Biochemist: The target is a DUF2750 domain-containing protein from Alteromonadales: MSELTEKQIAAIDSMSDQVRFDHLLKNIKQQQSVWTLANDSGCLLIDTGEEQCLLLFSHEQLAAYWGAQEHQEFQPLEIQLSVFTEKWLPGMANDGFYLACQPNLQGEAFVESPTEFAASFI

The starting nanobody, numbered sequentially, is: QLQLVESGGGLVQAGGSMRLSCAASGSIYNPDMGWHRQAPGKQRELVAAIVFGETYYDDSVKGRFTISRDNTKNTVYLQMNSLKVEDTAVYYCARKKINSDTEFYWGQGTQVTVSS

Structure prediction before any mutation:
């Protein structure tokens, strides 16, 4: 069952950045997809002050809850893992974008480069 | 509602230069962005694109036009050098809709007129 309960969402939110990152990797490898937030114009980027980051979530409900706080014009978008690793990661590396992995509701996340993230799937 | 807003067009003499900008509100990443143009009586044609970080140029503009992006401003540029009268057209910013091969989100267009 791919849907999360409210208790599971709260448990994930309470994890450290590193543990949420590990949770993200485990789930996207198993389900062969990853979630972000997007609208017709493109995907939401969050500025960390040093990097522009694409948000990554393991589950639609996590993306939806995160987006509903301050980014209501964006909706969850599922990206197949093969497409993400073969097209998105190389393109984002070329464009200088980073990844904010499984952010909590306070906006904290493990931030990683597309090149280092891609190494997790080789 | 997000909008694509082109700017920078106008009148320029042949051999001159012009820079077009296409801005979107908010911090947005779209892996497939480009510039198209439509000359009077002709169909809209692709001029330049960035697709997953790789650039493409129509043969008629290669070496004269440069597409680039500024991540800090959510803006895509078209630098047009050595302009020719045949470059006269309405230039449209385009961003391909996510998960579509054929659908685009278009700006309103900006007129570029090159006089001899």
């Amino acid at each position: 069952m791919s849907e999360l309960t409210e208790k599971q969402i709260a448990a994930i939110d309470s994890m450290s950045d590193q543990v949420r990152f590990d949770h993200l990797l485990k789930n996207i490898k198993q389900q062969q997809s990853v979630w972000t937030l997007a609208n017709d114009s493109g995907c939401l980027l969050i500025d960390t002050g040093e990097e522009q980051c694409l948000l990554l979530f393991s589950h639609e409900q996590l993306a939806a809850y995160w987006g509903a706080q301050e980014h209501q014009e964006f909706q969850p978008l599922e990206i197949q893992l093969s497409v993400f690793t073969e097209k998105w990661l190389p393109g984002m590396a070329n464009d200088g974008f980073y990844l904010a992995c499984q952010p909590n509701l306070q906006g904290e996340a493990f931030v990683e480069s597309p090149t280092e993230f891609a190494a997790s799937f080789i | 509602q997000l909008q694509l807003v082109e700017s920078g067009g106008g009148l320029v003499q042949a051999g001159g230069s012009m820079r077009l900008s296409c801005a979107a509100s908010g911090s947005i990443y779209n892996p497939d962005m480009g510039w198209h143009r439509q000359a009077p009586g002709k169909q809209r044609e692709l001029v330049a694109a960035i697709v997953f970080g790789e650039t493409y140029y129509d043969d008629s503009v290669k070496g004269r036009f440069t597409i680039s992006r500024d991540n800090t401003k959510n803006t895509v540029y078209l630098q047009m050098n050595s302009l020719k009268v045949e470059d006269t057209a309405v230039y449209y910013c385009a961003r391909k809709k996510i998960n579509s091969d054929t659908e685009f989100y278009w700006g309103q267009g900006t007129q570029v007129t090159v006089s001899s």

Structural biologist: All the structures and binding effects we discuss are computed predictions, not laboratory measurements.

Biochemist: Step one combines S27D and F52L. The binder's Ser27, in CDR1, touches target Leu45 and shares a backbone hydrogen bond with it, while Phe52, in CDR2, rests on target Lys87 and Trp88. What happens?

Structural biologist: The variant ranks far lower than the starting design, our reference until something outranks it. No reliable binding pose emerges. Added charge or lost aromatic surface could be responsible.

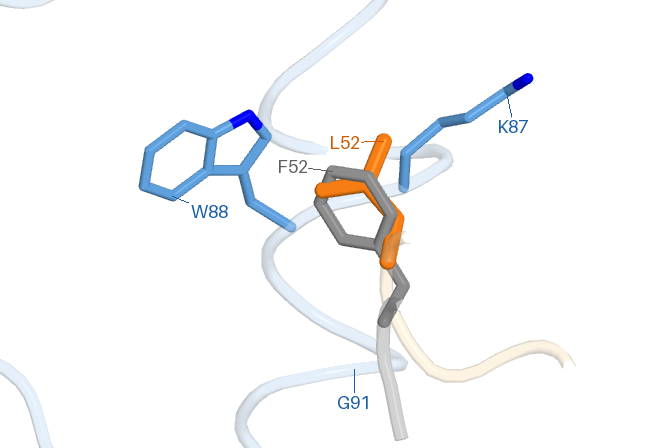
F52L near target Lys87 and Trp88, with the old side chain gray, the new one orange and target residues blue. The close-ups each come from a single predicted structure, whose polar contacts are dashed; some don't hold up in repeat predictions, and the text doesn't count them.

Biochemist: What about P31I? This CDR1 proline lies against target Trp88.

Structural biologist: It ranks far lower, and the binder's placement becomes uncertain. The contacts don't explain why.

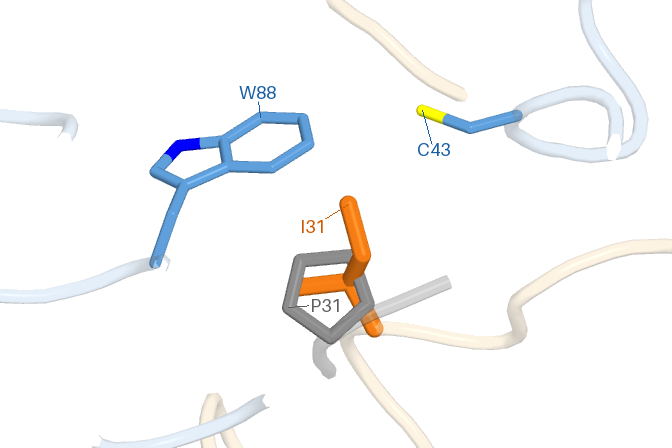
P31I beside target Cys43 and Trp88.

Biochemist: In CDR1, Tyr29 makes a backbone hydrogen bond with target Cys43 and nestles among Leu45, Trp88, Met92 and Phe97. How does Y29L fare?

Structural biologist: That swap ranks lower. Leucine keeps those contacts except Met92. The binder's Phe52 trades target Lys87 for Gly91 and Met92, and its Ser27 stops packing against Leu45. Leucine probably fills this hydrophobic patch less completely.

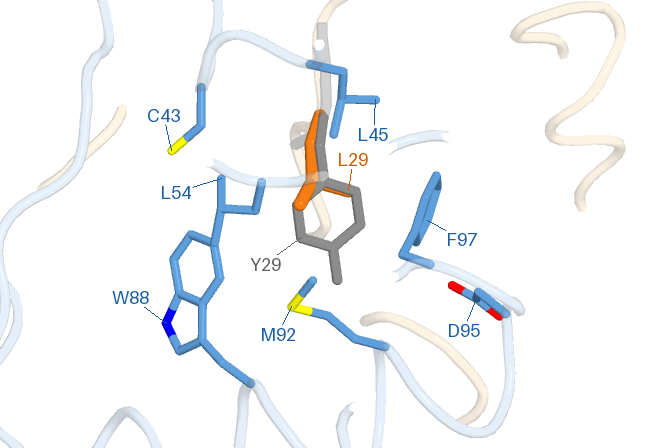
Y29L among target Leu45, Trp88, Met92 and Phe97.

Biochemist: And Y29F at that patch, together with I28Y? The binder's Ile28 touches target Ser41, Gly42 and Phe74.

Structural biologist: The pair ranks far lower, without a dependable pose. A ring at 28 may crowd the loop, or Tyr29's hydroxyl may matter.

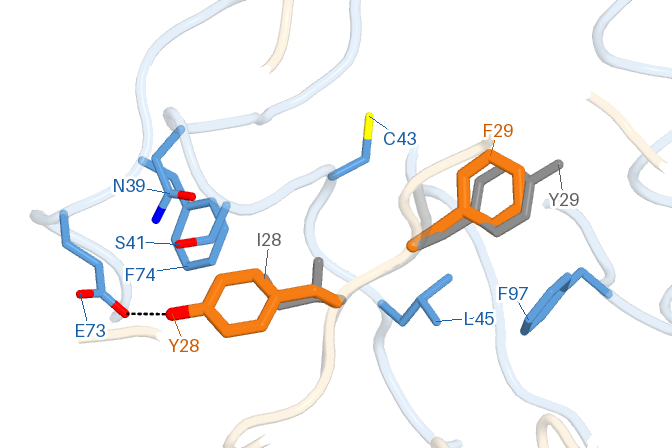
I28Y and Y29F with target Ser41, Leu45, Phe74 and Phe97.

Biochemist: Next come S27T and N30D. The binder's Ser27 pairs with target Leu45, and its Asn30 hydrogen-bonds to the backbone of target Ser41.

Structural biologist: This step ranks far lower and yields no convincing complex. Aspartate might be unwelcome near target Asp40, or branching at 27 might disturb the backbone pairing.

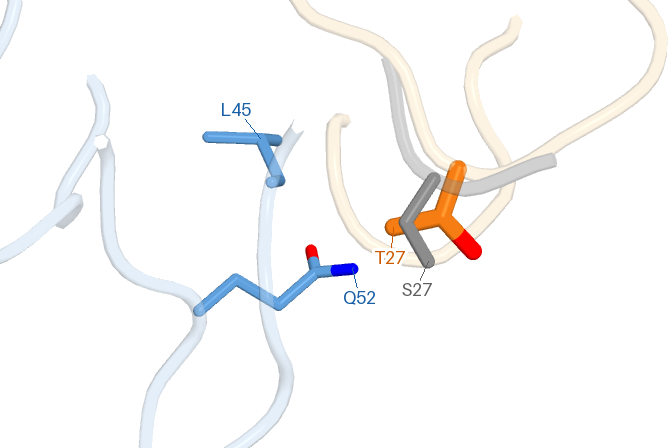
S27T near target Leu45 and Gln52.

Biochemist: What does K97L do in CDR3, where Lys97 only grazes target Asp40?

Structural biologist: The ranking is essentially unchanged, so the reference stays. Leucine settles against Asp40, but a nonpolar group presumably gains little beside a charged one.

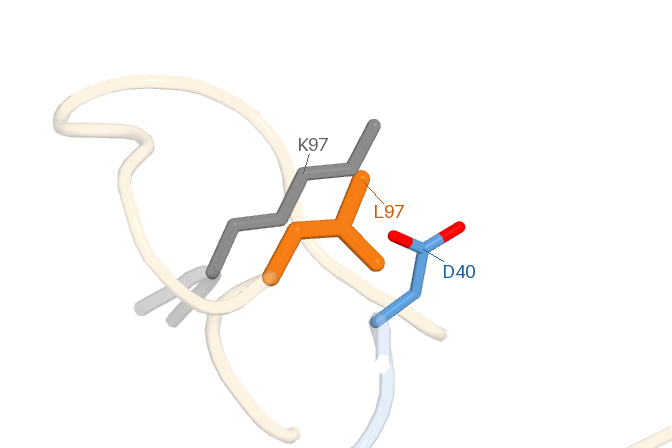
K97L beside target Asp40.

Biochemist: Suppose I28T accompanies Y29F, changing the residues that meet target Phe74 and Trp88, respectively?

Structural biologist: That ranks far lower, with the pose unresolved. Threonine offers less hydrophobic surface, though both steps containing Y29F could instead be suffering from the missing tyrosine hydroxyl.

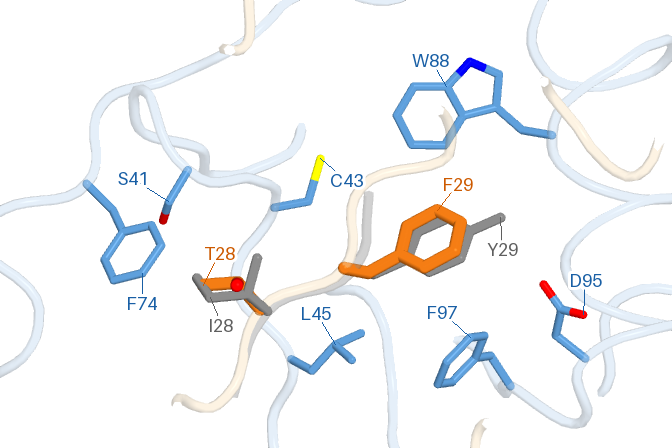
I28T and Y29F with target Phe74, Trp88 and Phe97.

Biochemist: In CDR3, Ile98 leans on target Gly42 and Leu77. How about I98R?

Structural biologist: Arginine ranks far lower, and the binder cannot be placed reliably. A long, charged side chain probably suits this small nonpolar contact poorly.

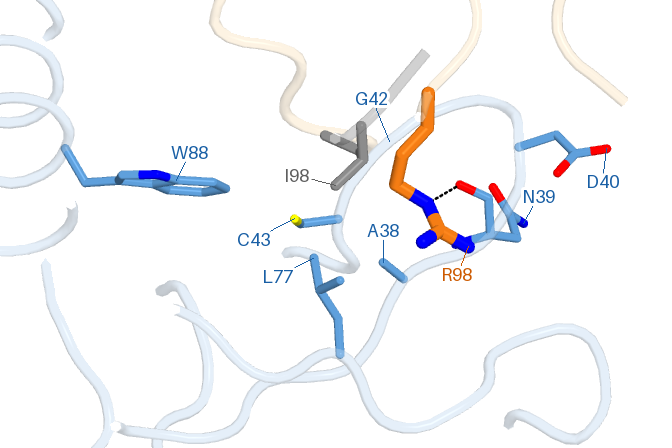
I98R near target Asp40, Gly42 and Leu77.

Biochemist: And Y29I, replacing the ring that sits among target Leu45, Trp88, Met92 and Phe97?

Structural biologist: It ranks far lower, with no trustworthy pose. Hydrophobicity alone seems insufficient, as isoleucine lacks tyrosine's reach, flat face and hydroxyl.

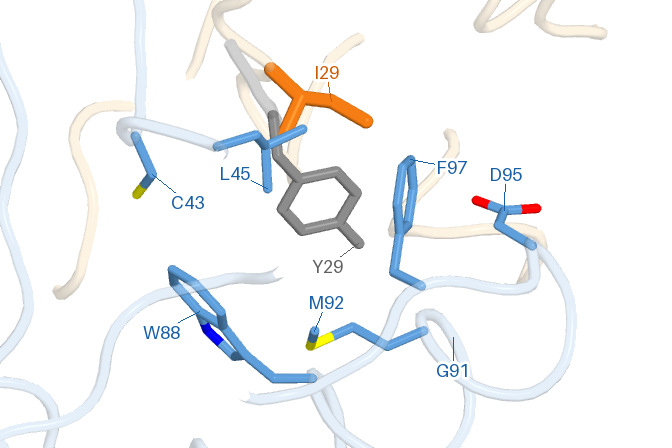
Y29I among target Leu45, Trp88, Met92 and Phe97.

Biochemist: S27V and Y29K both alter residues touching target Leu45. What follows?

Structural biologist: A far lower ranking and an uncertain arrangement. Burying lysine's charge in the hydrophobic patch would probably be costly, although valine may contribute.

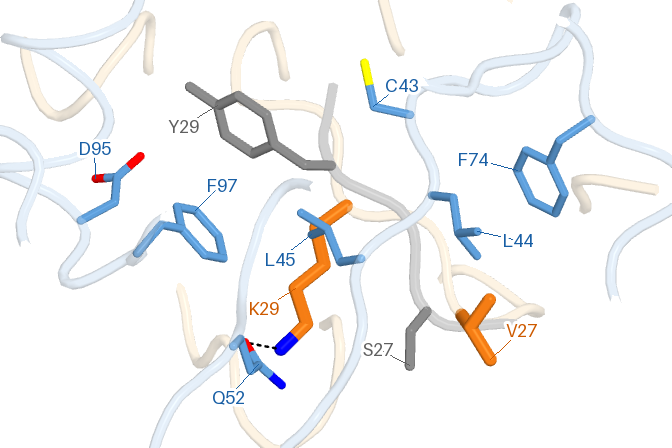
S27V and Y29K near target Cys43, Leu45 and Phe97.

Biochemist: What about G53V with I98N? In CDR2, Gly53 brushes target Gly91 and Asn94, while the binder's Ile98 meets target Gly42 and Leu77.

Structural biologist: Together they rank lower, and the pose is doubtful. Valine could strain the loop, or asparagine could weaken nonpolar packing. This step cannot separate them.

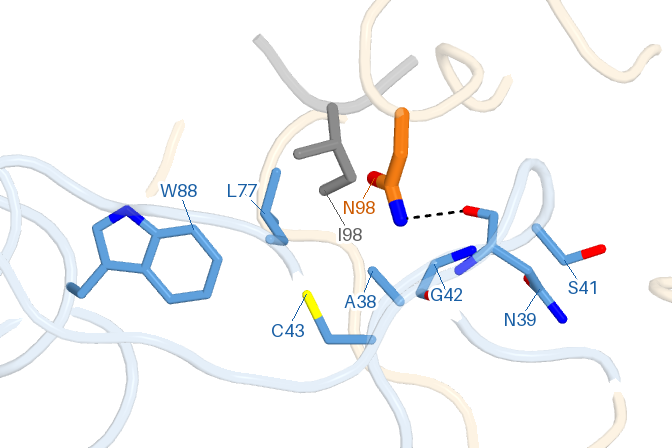
I98N near target Gly42 and Leu77.

Biochemist: P31V and F52E change two residues resting on target Trp88. How do they do?

Structural biologist: They rank far lower, leaving no clear binding mode. Glutamate may be a poor substitute for a ring against tryptophan, even with target Lys87 nearby, but valine's share is unknown.

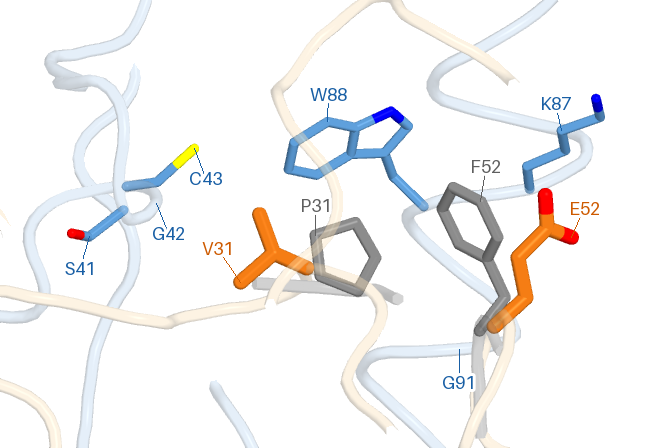
P31V and F52E, overlaid on the earlier design's pose, near target Lys87 and Trp88.

Biochemist: N30S shortens the side chain at a position bonded to target Ser41's backbone. What happens?

Structural biologist: It ranks higher and becomes the reference. Serine keeps that hydrogen bond. The binder's Ser27 gains one to target Leu45's backbone, and its Ile98 pairs backbone to backbone with target Asp40. The smaller residue may let both loops settle closer.

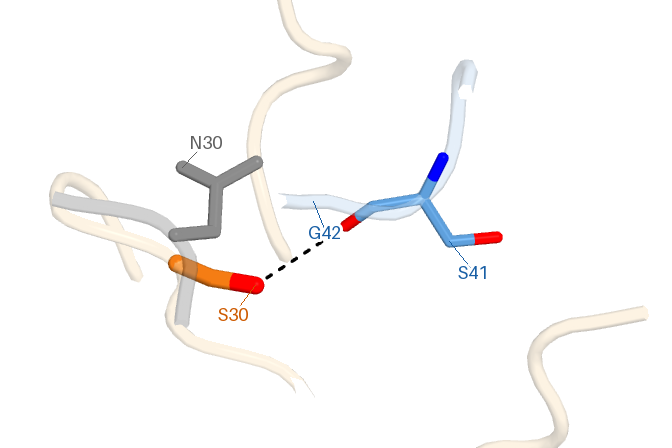
N30S beside target Ser41 and Gly42.

Biochemist: With Ser30 carried forward, what does Y29L do? The tyrosine still contacts target Cys43 and the hydrophobic patch.

Structural biologist: Here it ranks far lower, with no dependable placement. Ser30 apparently cannot compensate for losing the tyrosine.

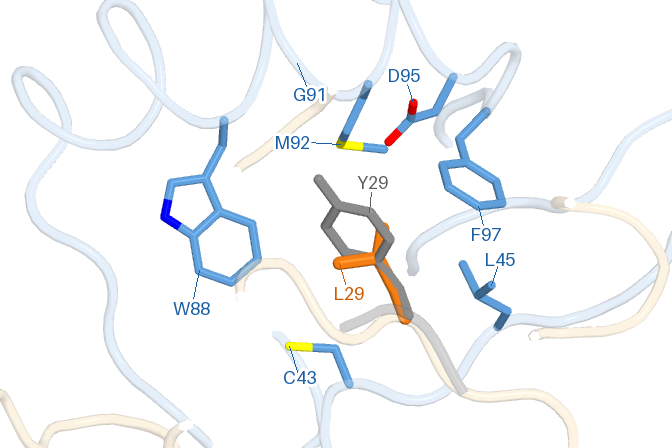
Y29L with target Cys43, Leu45, Trp88 and Met92.

Biochemist: And Y29L at that patch plus K97L, where the lysine just skims target Asp40?

Structural biologist: The combination also ranks far lower and lacks a credible pose. Y29L does this alone, so it is the likely cause, and K97L offers no rescue.

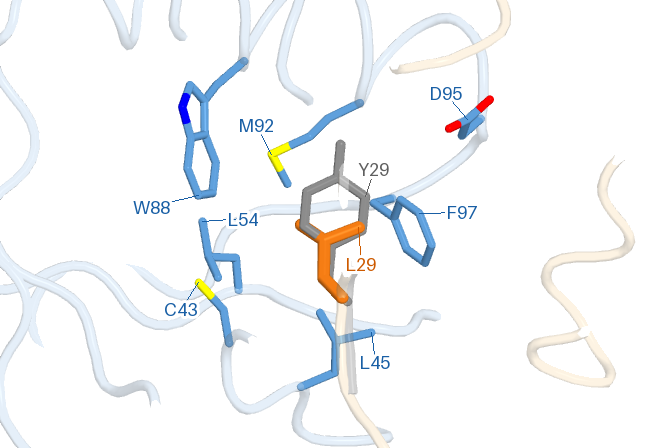
Y29L near target Leu45, Trp88 and Phe97.

Biochemist: How does P31I fare on this reference, where Pro31 has no consistent target contact?

Structural biologist: It ranks about level and isn't kept. Isoleucine reaches target Trp88, while the binder's Ser30 loses its bond to target Ser41, perhaps an even trade. Given step two, tolerance here seems to depend on neighboring position 30.

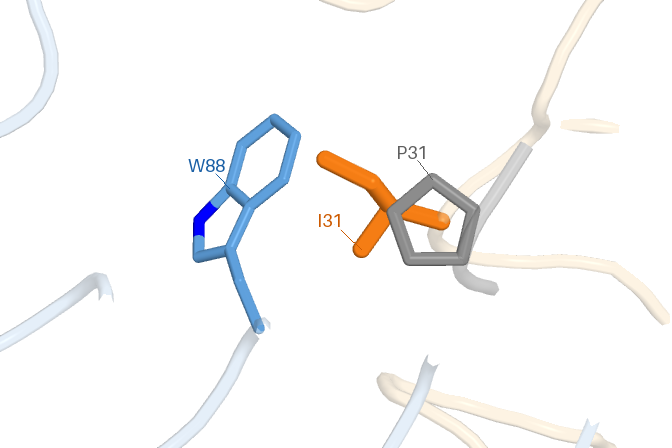
P31I beside target Trp88.

Biochemist: What of I28T with Y29L? The isoleucine touches target Ser41, Gly42 and Phe74, and the tyrosine occupies the hydrophobic patch.

Structural biologist: This variant ranks far lower, its pose undetermined. Y29L could account for that, so we learn little about threonine.

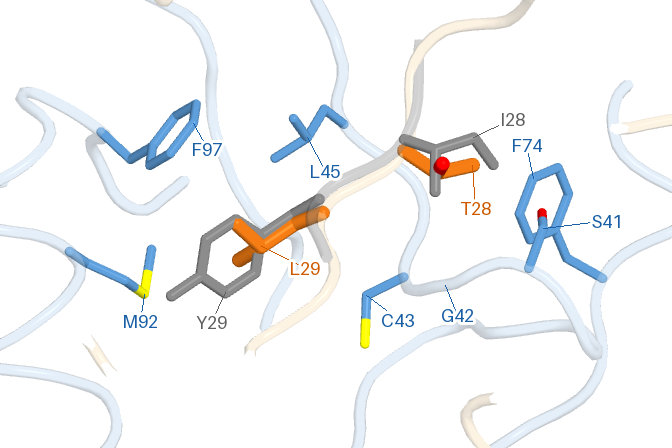
I28T and Y29L with target Ser41, Leu45, Phe74 and Met92.

Biochemist: Now take S30T with G53S. The binder's Ser30 bonds to target Ser41's backbone, and its Gly53 lightly touches target Gly91, Asn94 and Asp95.

Structural biologist: The pair ranks far higher and becomes the reference. Thr30 retains the hydrogen bond, Ser53 rests against target Pro90, and the binder's Ile28 adds contact with target Cys43. Framework Asn71 now bonds to target Asp95's side chain instead of its backbone, while framework Arg69 loses packing there. Threonine may steady CDR1 while serine fills a gap, but neither swap can be credited alone.

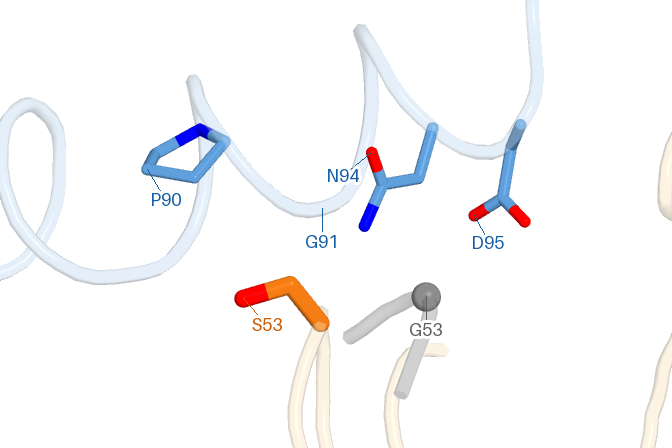
G53S near target Pro90, Gly91, Asn94 and Asp95.

Biochemist: Which design is best overall?

Structural biologist: That one, which carries N30T and G53S relative to the start and ranks far higher in predicted binding: QLQLVESGGGLVQAGGSMRLSCAASGSIYTPDMGWHRQAPGKQRELVAAIVFSETYYDDSVKGRFTISRDNTKNTVYLQMNSLKVEDTAVYYCARKKINSDTEFYWGQGTQVTVSS

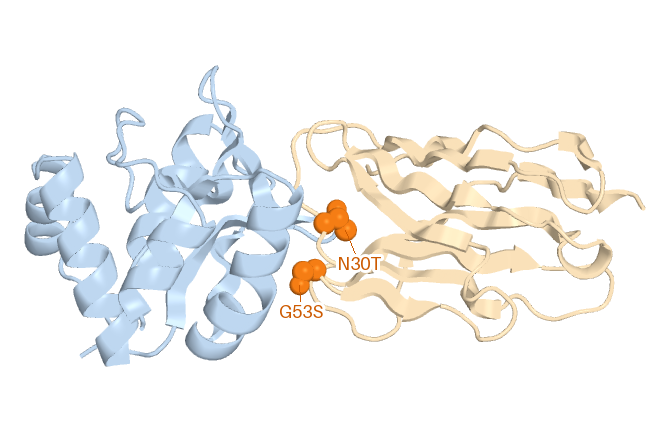
The final complex, with the target pale blue, the binder pale orange and side chains differing from the start as orange spheres.

Biochemist: So what does this target want from a binder?

Structural biologist: The predictions favor a CDR1 whose backbone pairs with the target's strand at Cys43 and Leu45, through binder Tyr29 and Ser27. Tyrosine at 29 covers target Leu45, Trp88, Met92 and Phe97, and isoleucine at 28 meets target Phe74. At 30, a compact, neutral hydrogen-bonding residue is preferred, and the best design combines threonine there with serine at 53.

Around that core, the binder keeps Pro31 and aromatic Phe52 against target Trp88, and nonpolar Ile98 against target Gly42 and Leu77. Its framework engages target Asp95 through a salt bridge from Arg69 and a hydrogen bond from Asn71.

The predictions disfavor leucine or isoleucine at 29 and arginine at 98, and show no gain from replacing Pro31 or Lys97. Swaps at 27, 28 and 52, like aspartate at 30 and phenylalanine at 29, appear only in pairs that rank lower, so the case against each is less certain.